Side-chain substitutions in a minibinder designed against an Actinomycetes TROVE domain-containing protein

The starting design was a 65-residue, three-helix minibinder that laid its first two helices against a helix and nearby loops of a TROVE domain-containing protein from Actinomycetes. All structures and effects on binding were computed predictions, not measurements.

Target sequence: MRRSGSQFGLTDEQWAAAVGEVREVILDAAYDRRMTWYGEIASKVSAVRLDPHSSLMNYLLGAVFAGEHEAGRPALTSIVTHKHGDKEPGLGFYEMARDLGYRFEEPYVFWAKQVQDVFKLHGRPDRHI

Starting binder sequence: MARLDLRGLSEDEAFEAIARYIRYHMRESDRGELIEVISEASRFGTAEEAIEYKARYIEEYEASR

Co-folded model of the target and the binder:
Amino acid sequence: MRRSGSQFGLTDEQWAAAVGEVREVILDAAYDRRMTWYGEIASKVSAVRLDPHSSLMNYLLGAVFAGEHEAGRPALTSIVTHKHGDKEPGLGFYEMARDLGYRFEEPYVFWAKQVQDVFKLHGRPDRHI
Amino acid sequence: MARLDLRGLSEDEAFEAIARYIRYHMRESDRGELIEVISEASRFGTAEEAIEYKARYIEEYEASR
């Protein structure tokens, strides 16, 4: 499960900074209980040059997912989707989930549960209740 | 809820039933609203309140279409 940026020519420091930035962009969206997308993440990451549809993006998202899993937190990357079209995650999300040991019969139900848990954990405290 | 019955279900069973309903019984153009339902339901402090919100959302959806 360990991913590194070495195949992309990145130092360990660049890699860690990029993973942290990707995580923070996703957390900002989770705070507002909204989805984010590859283009938004790419535009807000500064530690490395990042194309939204690159192998580097997929590697960074996988590292973020693995980090949350190691910490016992829900799959933060579940709220990353394409900006347009359906709001379901890409196949990479489900592949990483299976690599981390998650088991599910229905991908959609598993994904929706992760989204709910992410919003509950990270969402803005609500005075509405 | 003509097509969705949550009586006697655990929290996980109720969530699964709701998610399946949204995926398979709401119009494709409306299924993107799952995120909005999850977002609003996540504001409630108890699972019972969150499930009730989701159930009422679906009931209102069916009545308004």
């Amino acid at each position: 499960m360990r991913r590194s940026g070495s195949q992309f020519g990145l130092t360990d420091e660049q890699w860690a900074a990029a993973v942290g930035e990707v995580r923070e962009v996703i957390l900002d969206a989770a705070y507002d209980r909204r989805m984010t997308w590859y283009g938004e993440i790419a535009s807000k990451v500064s530690a490395v040059r990042l194309d939204p549809h690159s192998s580097l993006m997929n590697y960074l998202l996988g590292a973020v997912f693995a980090g949350e899993h190691e910490a016992g937190r829900p799959a933060l990357t579940s709220i990353v989707t394409h900006k347009h079209g359906d709001k379901e995650p890409g196949l990479g999300f489900y592949e990483m989930a299976r690599d981390l040991g998650y088991r599910f019969e229905e991908p959609y139900v598993f994904w929706a549960k992760q989204v709910q848990d992410v919003f509950k954990l990270h969402g803005r405290p609500d005075r509405h209740i | 809820m003509a097509r969705l019955d949550l009586r006697g279900l655990s929290e996980d069973e109720a969530f699964e039933a709701i998610a399946r309903y949204i995926r398979y019984h709401m119009r494709e153009s409306d299924r993107g609203e799952l995120i909005e339902v999850i977002s609003e339901a996540s504001r409630f402090g108890t699972a019972e309140e969150a499930i009730e919100y989701k159930a009422r959302y679906i009931e209102e959806y069916e009545a308004s279409r």

Target residues are identified as such throughout, and all others belong to the binder. Binder helix 1 lay along target Tyr108, Val109, Ala112 and Lys113 and formed salt bridges with target Glu88 and Glu106. Helix 2 covered target Met35, Trp111, Val115 and Phe119 and reached target Arg33. Each round modified the incumbent, the best design up to that point.

Round 1 changed Arg31 to Ile, Ile35 to Tyr and Ser39 to Asp, all in helix 2. Arg31 had grazed target Tyr108, and Ile35 had rested against target Met35, Trp111 and Phe119. Ser39 had touched target Phe119 and hydrogen-bonded to the backbone of target Arg33. The variant came out far behind in the prediction. It could not be placed reliably on the target, so its contacts were unknown.

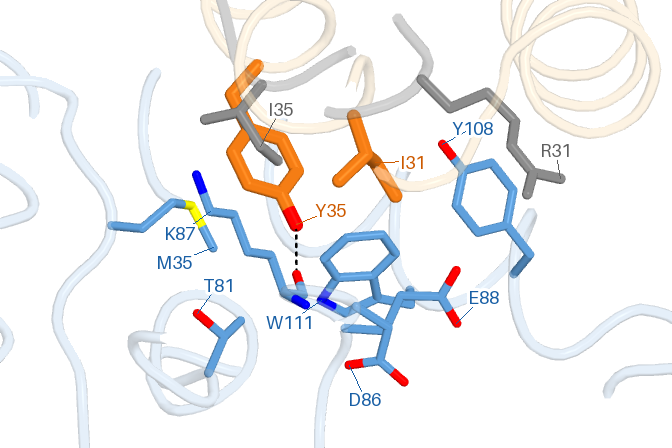
Ile35 to Tyr and Arg31 to Ile near target Met35, Tyr108 and Trp111, with old side chains in gray, new ones in orange and target residues in blue. These views use one predicted model apiece and draw its polar contacts as dashes; only those that persist from model to model count as bonds in the text.

Round 2 paired Arg23 to Lys with Ser39 to Glu. Arg23, in helix 1, had formed a salt bridge with target Glu88 and leaned on target Tyr108, while Ser39 had bordered target Arg33 and Phe119. The pair fell behind the incumbent, with no dependable pose. Lysine's shorter reach or glutamate's bulk and charge may have been responsible.

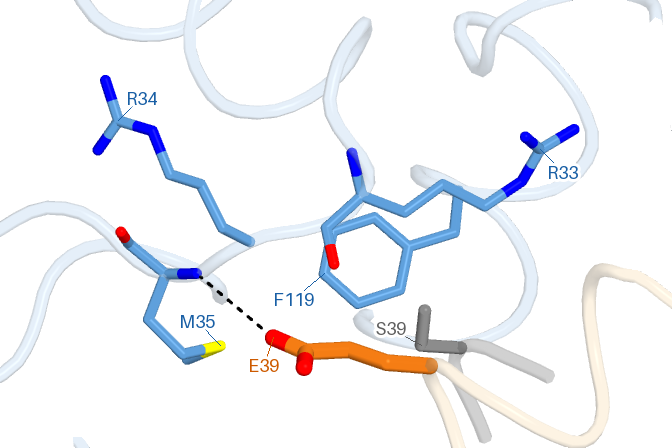
Ser39 to Glu beside target Arg33, Arg34, Met35 and Phe119.

Round 3 introduced Arg20 to Asn, Ser42 to Trp and Gly45 to Leu. Arg20 had paired with target Glu106, Ser42 had hydrogen-bonded to target Arg33 and touched target Phe119, and the loop residue Gly45 had made no lasting contact. The prediction put this variant far behind and left its placement uncertain. Removing a complementary charge or crowding in an indole ring could each have been costly.

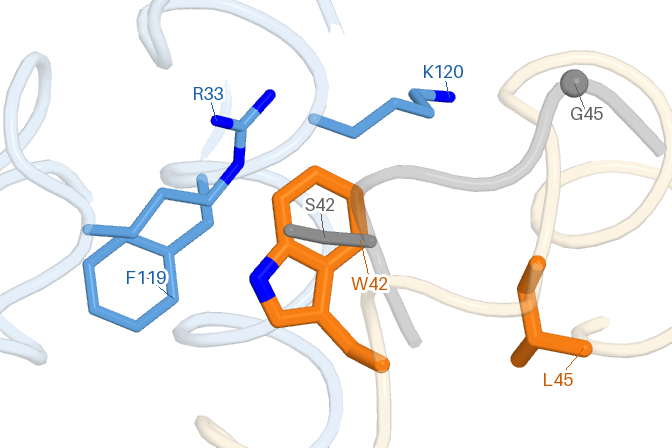
Ser42 to Trp and Gly45 to Leu with target Arg33, Phe119 and Lys120.

Round 4 combined Leu34 to Trp, Ile35 to Lys and Ser39 to Met. Leu34 had contacted target Tyr108, and the other two had shared target Phe119. This design came out behind. No trustworthy pose emerged, although lysine's charge would plausibly suit the nonpolar surroundings of position 35 poorly.

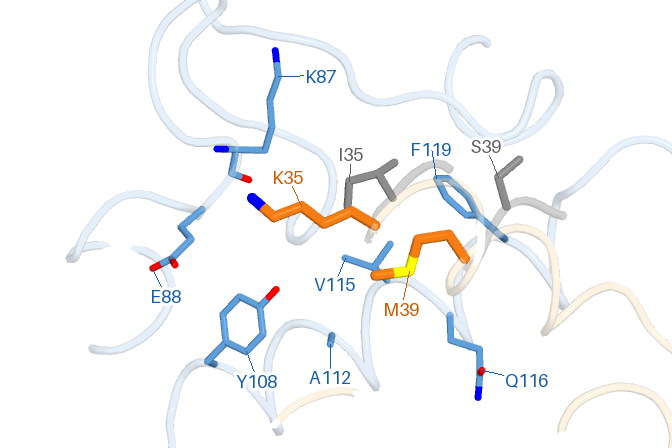
Ile35 to Lys and Ser39 to Met, overlaid on the earlier design's pose, with target Tyr108, Val115 and Phe119.

Round 5 changed Gly32 to Gln, at a position without a regular target partner, and Ile35 to Leu, over target Met35, Trp111 and Phe119. The variant trailed in the prediction and lacked a reliable pose. Isoleucine's particular branching may have mattered, but an effect of the glutamine could not be excluded.

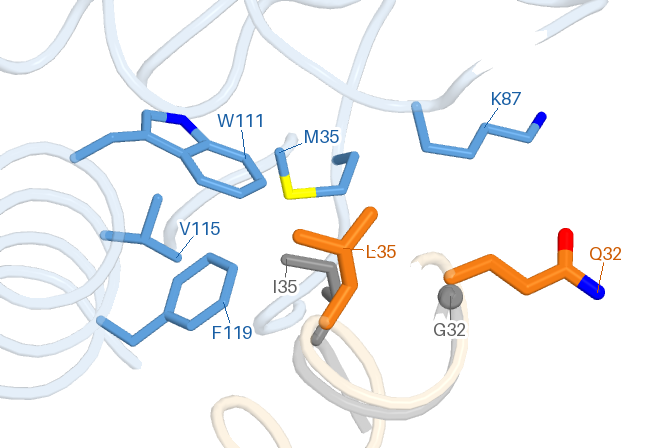
Ile35 to Leu and Gly32 to Gln near target Met35, Trp111 and Phe119.

Round 6 tested Phe15 to Ile, Ser39 to Asp and Ser42 to Ala. Phe15, in helix 1, had lain across target Ala112, Lys113 and Gln116, and both serines had hydrogen-bonded to target Arg33. The combination finished behind the incumbent. Its placement was too uncertain for contacts to explain why.

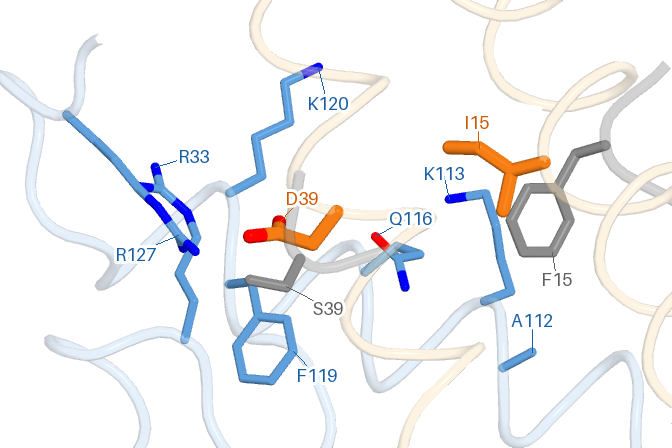
Phe15 to Ile and Ser39 to Asp with target Arg33, Lys113, Gln116 and Phe119.

Round 7 changed Phe15 to Ala and Ser39 to Ala, removing the ring that lay on target Ala112, Lys113 and Gln116 and the hydroxyl beside target Arg33. The variant came out far ahead in the prediction and became the incumbent. Ala15 only brushed target Lys113 and Gln116, Ala39 sat against target Phe119, and Asp12 gained contact with target Lys113. A small nonpolar group may have suited the aromatic neighbor of position 39, but neither substitution was tested alone.

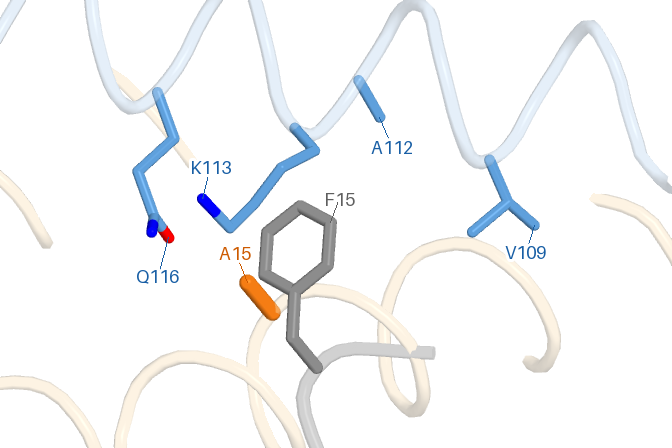
Phe15 to Ala opposite target Val109, Ala112, Lys113 and Gln116.

Round 8 kept both new alanines and added Ala19 to Gly and Arg23 to Met. Ala19 had touched target Tyr108 and Val109, and Arg23 had bridged to target Glu88. This variant landed far behind. The binder shifted, Gly19 merely skimmed the target helix, Met23 met target Glu106 and Tyr108, and Leu34 left target Tyr108. Both the lost salt bridge and glycine's weak helix propensity were plausible causes.

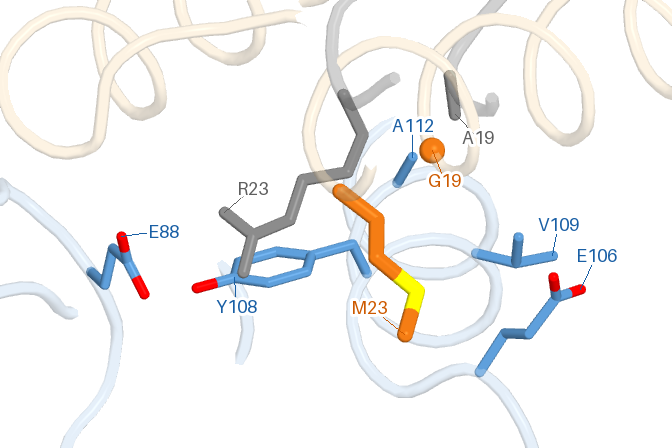
Ala19 to Gly and Arg23 to Met with target Glu88, Glu106, Tyr108 and Val109.

Round 9 combined Arg23 to Lys with Phe44 to Glu. Arg23 had engaged target Glu88 and Tyr108, and Phe44, in a loop, had rested on target His128. The prediction placed the pair far behind. In a shifted pose, Lys23 bridged to target Glu106 instead, Glu44 found no consistent partner, and Ile35 lost target Met35. This suggested that positive charge alone might not suffice at position 23.

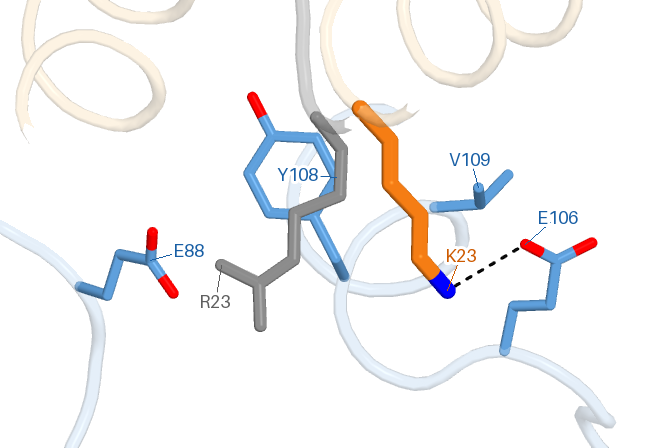
Arg23 to Lys among target Glu88, Glu106, Tyr108 and Val109.

Round 10 introduced Ala39 to Met, Glu40 to Ser and Gly45 to Leu. Ala39 had contacted target Phe119, Glu40 had hydrogen-bonded to target His128, and Gly45 had lacked a steady partner. The design came out far behind, without a credible pose. Crowding at position 39 would fit the earlier variants, though the other substitutions may have contributed.

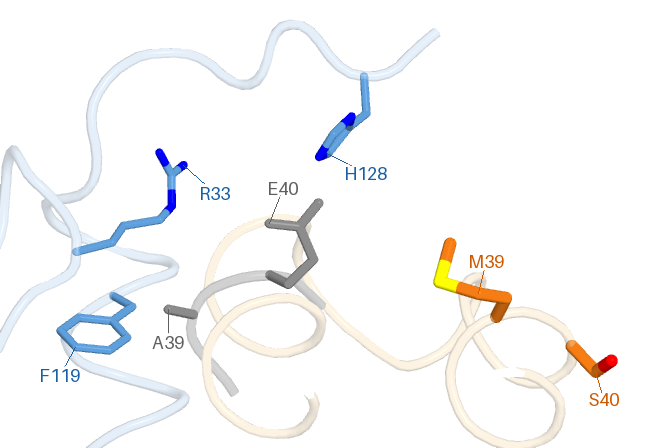
Ala39 to Met and Glu40 to Ser, overlaid on the earlier design's pose, with target Arg33, Phe119 and His128.

Round 11 changed Ile35 to Asp and Ser42 to Glu. In the incumbent, Ile35 had nestled against target Met35, Trp111 and Val115, and Ser42 against target Arg33 and Phe119. The variant fell far behind in the prediction. Its pose was unresolved, but carboxylates are costly to strip of water and probably suited these largely nonpolar sites poorly.

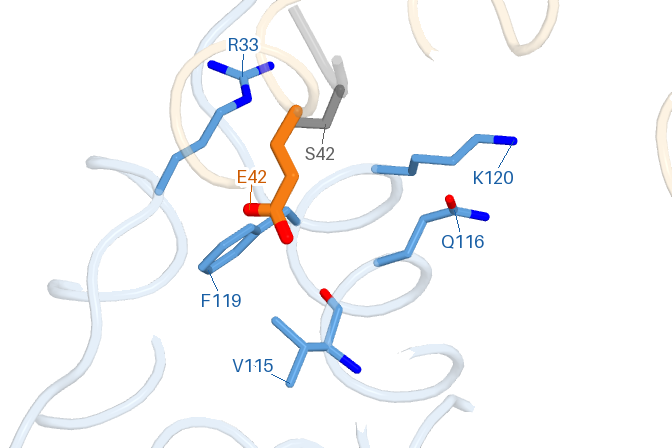
Ser42 to Glu, overlaid on the earlier design's pose, with target Arg33, Phe119 and Lys120.

Round 12 tested His25 to Tyr, Leu34 to Phe and Ile38 to Leu. His25 had made no persistent contact, Leu34 had touched target Tyr108 and Trp111, and Ile38 had covered target Ala112, Val115, Gln116 and Phe119. The result was far behind the incumbent. Tyr25 remained unengaged and Ile22 reached target Tyr108, while Phe34 and Leu38 made only glancing contacts, suggesting a looser fit along helix 2.

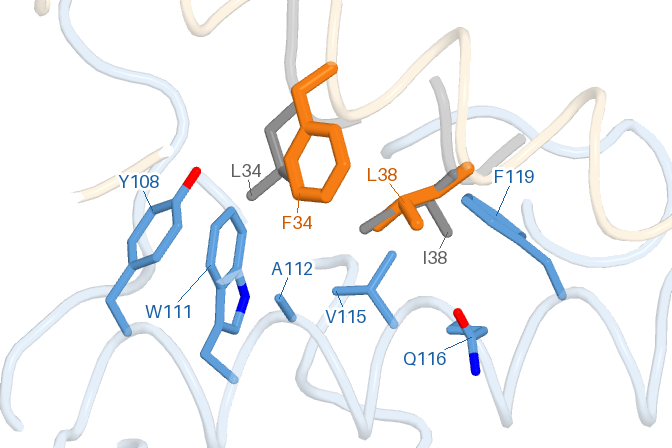
Ile38 to Leu and Leu34 to Phe facing target Tyr108, Trp111, Ala112 and Phe119.

Round 13 paired Glu11 to Pro with Glu59 to Arg. Glu11, in helix 1, had formed a salt bridge with target Lys120, whereas Glu59, in helix 3, had no stable target contact. The pair came out far behind. Neither new residue engaged the target, Asp12 no longer rested on target Lys113, and Ile38 lost target Phe119. The missing salt bridge or proline's backbone constraint may have unsettled the interface.

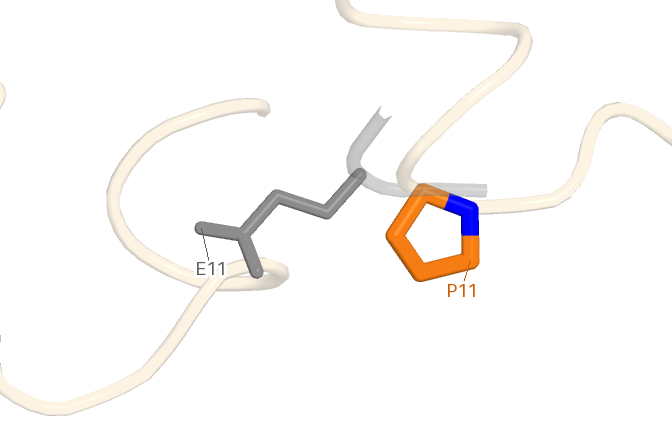
Glu11 to Pro, with the old binder overlaid on the new pose and no target residue near enough to draw.

Round 14 combined Ala15 to Trp, Ile35 to Tyr and Glu49 to Gly. Ala15 had grazed target Lys113 and Gln116, Ile35 had met target Met35, Trp111 and Val115, and Glu49 had no regular partner. The prediction left this design far behind and gave no reliable placement. Oversized rings or a glycine weakening helix 3 were possible causes.

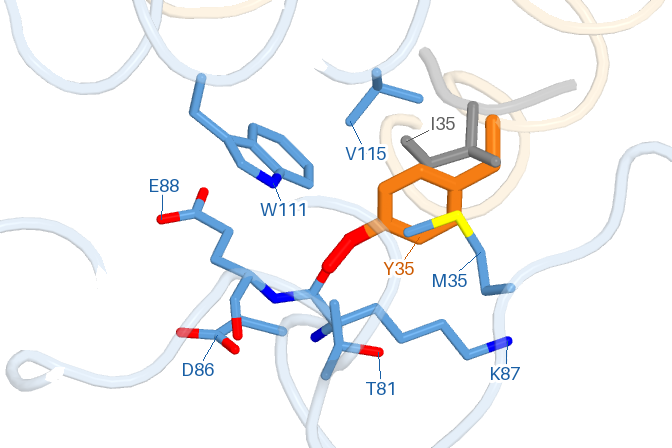
Ile35 to Tyr beside target Met35, Trp111 and Val115.

Round 15 introduced Ala15 to Phe, Ala19 to Val and Ser42 to Thr. Ala15 had lightly touched target Lys113 and Gln116, Ala19 had contacted target Tyr108 and Val109, and Ser42 had engaged target Arg33 and Phe119. The variant came out ahead in the prediction, and all three substitutions were carried forward. The restored Phe15 covered target Ala112, Lys113 and Gln116, and Val19 additionally reached target Ala112. Thr42 kept the serine's contacts, including the hydrogen bond, and added target Lys120. Fuller packing apparently outweighed the loss of a salt bridge between Asp12 and target Lys113, although individual contributions could not be separated.

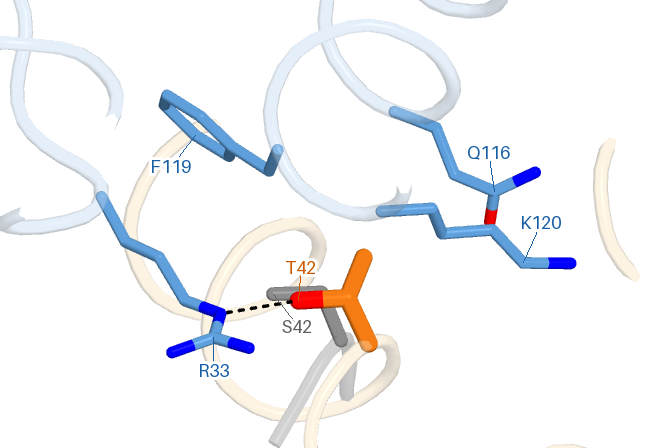
Ser42 to Thr with target Arg33, Gln116, Phe119 and Lys120.

Round 16 changed Ile22 to Val, His25 to Tyr and Glu28 to Arg, none of which had consistently touched the target. The variant finished far behind the new incumbent. Val22 brushed target Tyr108, Arg28 met target Asp86, and the binder shifted, losing its salt bridges to target Lys120 and Glu88. The charge reversal may have drawn it into a less favorable position.

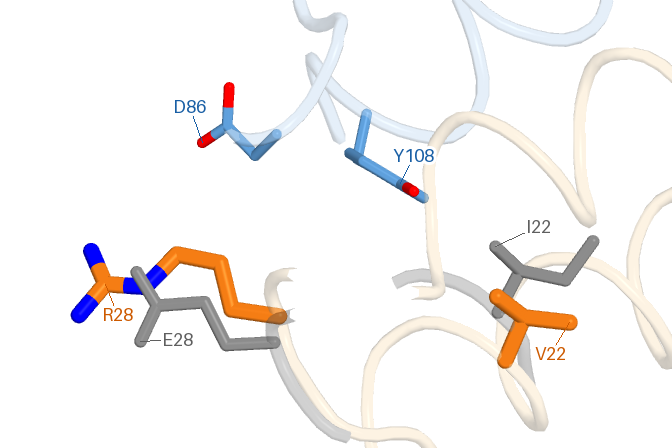
Glu28 to Arg and Ile22 to Val with target Asp86 and Tyr108, the old binder overlaid on the new pose.

Round 17 paired Ile22 to Val with Ile38 to Leu. Ile22 had no steady partner, while Ile38 had lain against target Ala112, Val115 and Gln116. The design came out about level, and the incumbent was retained. Val22 grazed target Tyr108, and Leu38 kept target Ala112 and Gln116. Ile35 took up contact with target Val115 and Lys54 hydrogen-bonded to target Gln116, perhaps offsetting contacts lost by Glu16 and Leu34.

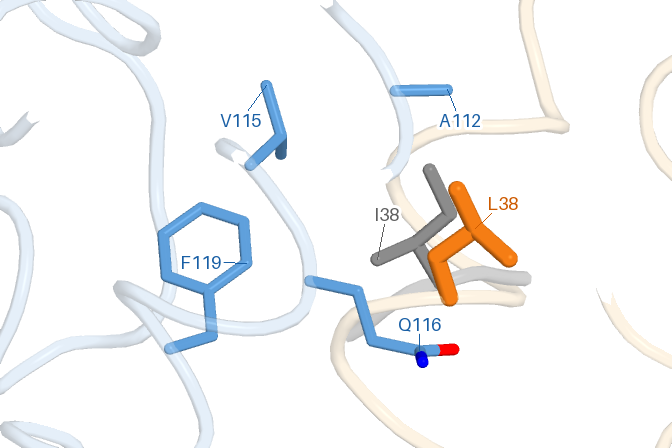
Ile38 to Leu opposite target Ala112, Val115, Gln116 and Phe119.

Round 18 combined Leu34 to Phe with Ile38 to Leu. Leu34 had rested on target Tyr108 and Trp111, and Ile38 on target Ala112, Val115 and Gln116. The pair came out behind in the prediction. Phe34 contacted target Tyr108 and Ala112, Leu38 retained only target Ala112, and Ile35 lost target Phe119. Since Leu38 had been tolerated alongside Val22, the phenylalanine was the likelier liability.

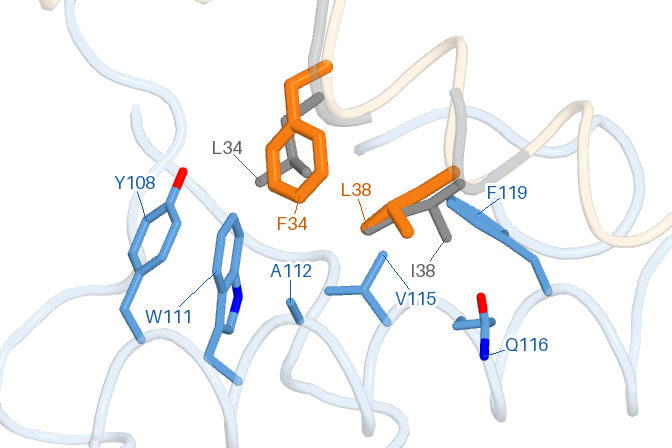
Ile38 to Leu and Leu34 to Phe with target Tyr108, Trp111, Ala112 and Val115.

The best design overall came from round 15. It stood far ahead of the start in the prediction, had a confidently modelled interface, and carried the net substitutions Ala19 to Val, Ser39 to Ala and Ser42 to Thr.

Final binder sequence: MARLDLRGLSEDEAFEAIVRYIRYHMRESDRGELIEVIAEATRFGTAEEAIEYKARYIEEYEASR

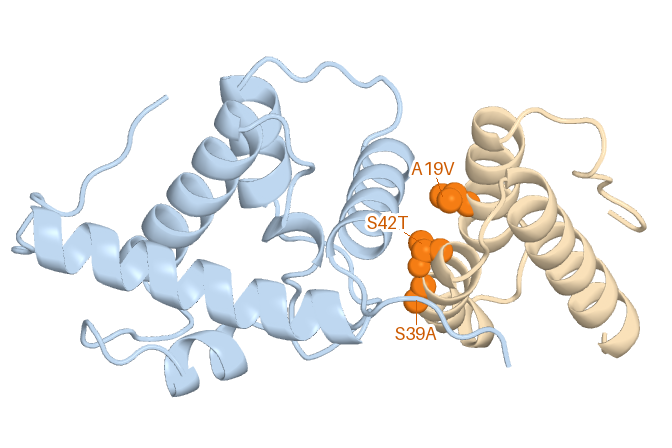
The final complex, with the target in pale blue, the binder in pale orange and side chains that differ from the start as orange spheres.

The predictions favored a closely fitted nonpolar face against the target helix from Tyr108 to Lys120. Leu34, Ile35 and Ile38 supplied its branched aliphatic center, with leucine tolerated at position 38 in one pairing. Position 19 suited a compact hydrophobic residue such as valine. Position 15 held phenylalanine in the best design, although alanine also appeared in an improved one. Beside target Arg33 and Phe119, the preferred combination was alanine at position 39 and a small hydroxyl-bearing residue, threonine, at 42. Salt bridges framed this face, linking Glu11, Arg20 and Arg23 to target Lys120, Glu106 and Glu88, respectively.

The predictions disfavored designs with aromatic residues at position 34, any tested replacement of Ile35 or Arg23, long or acidic side chains at 39, loss of the hydroxyl at 42, glycine at 19, or removal of the flanking charges. Because substitutions were always made in groups, these preferences remained inferences about combinations.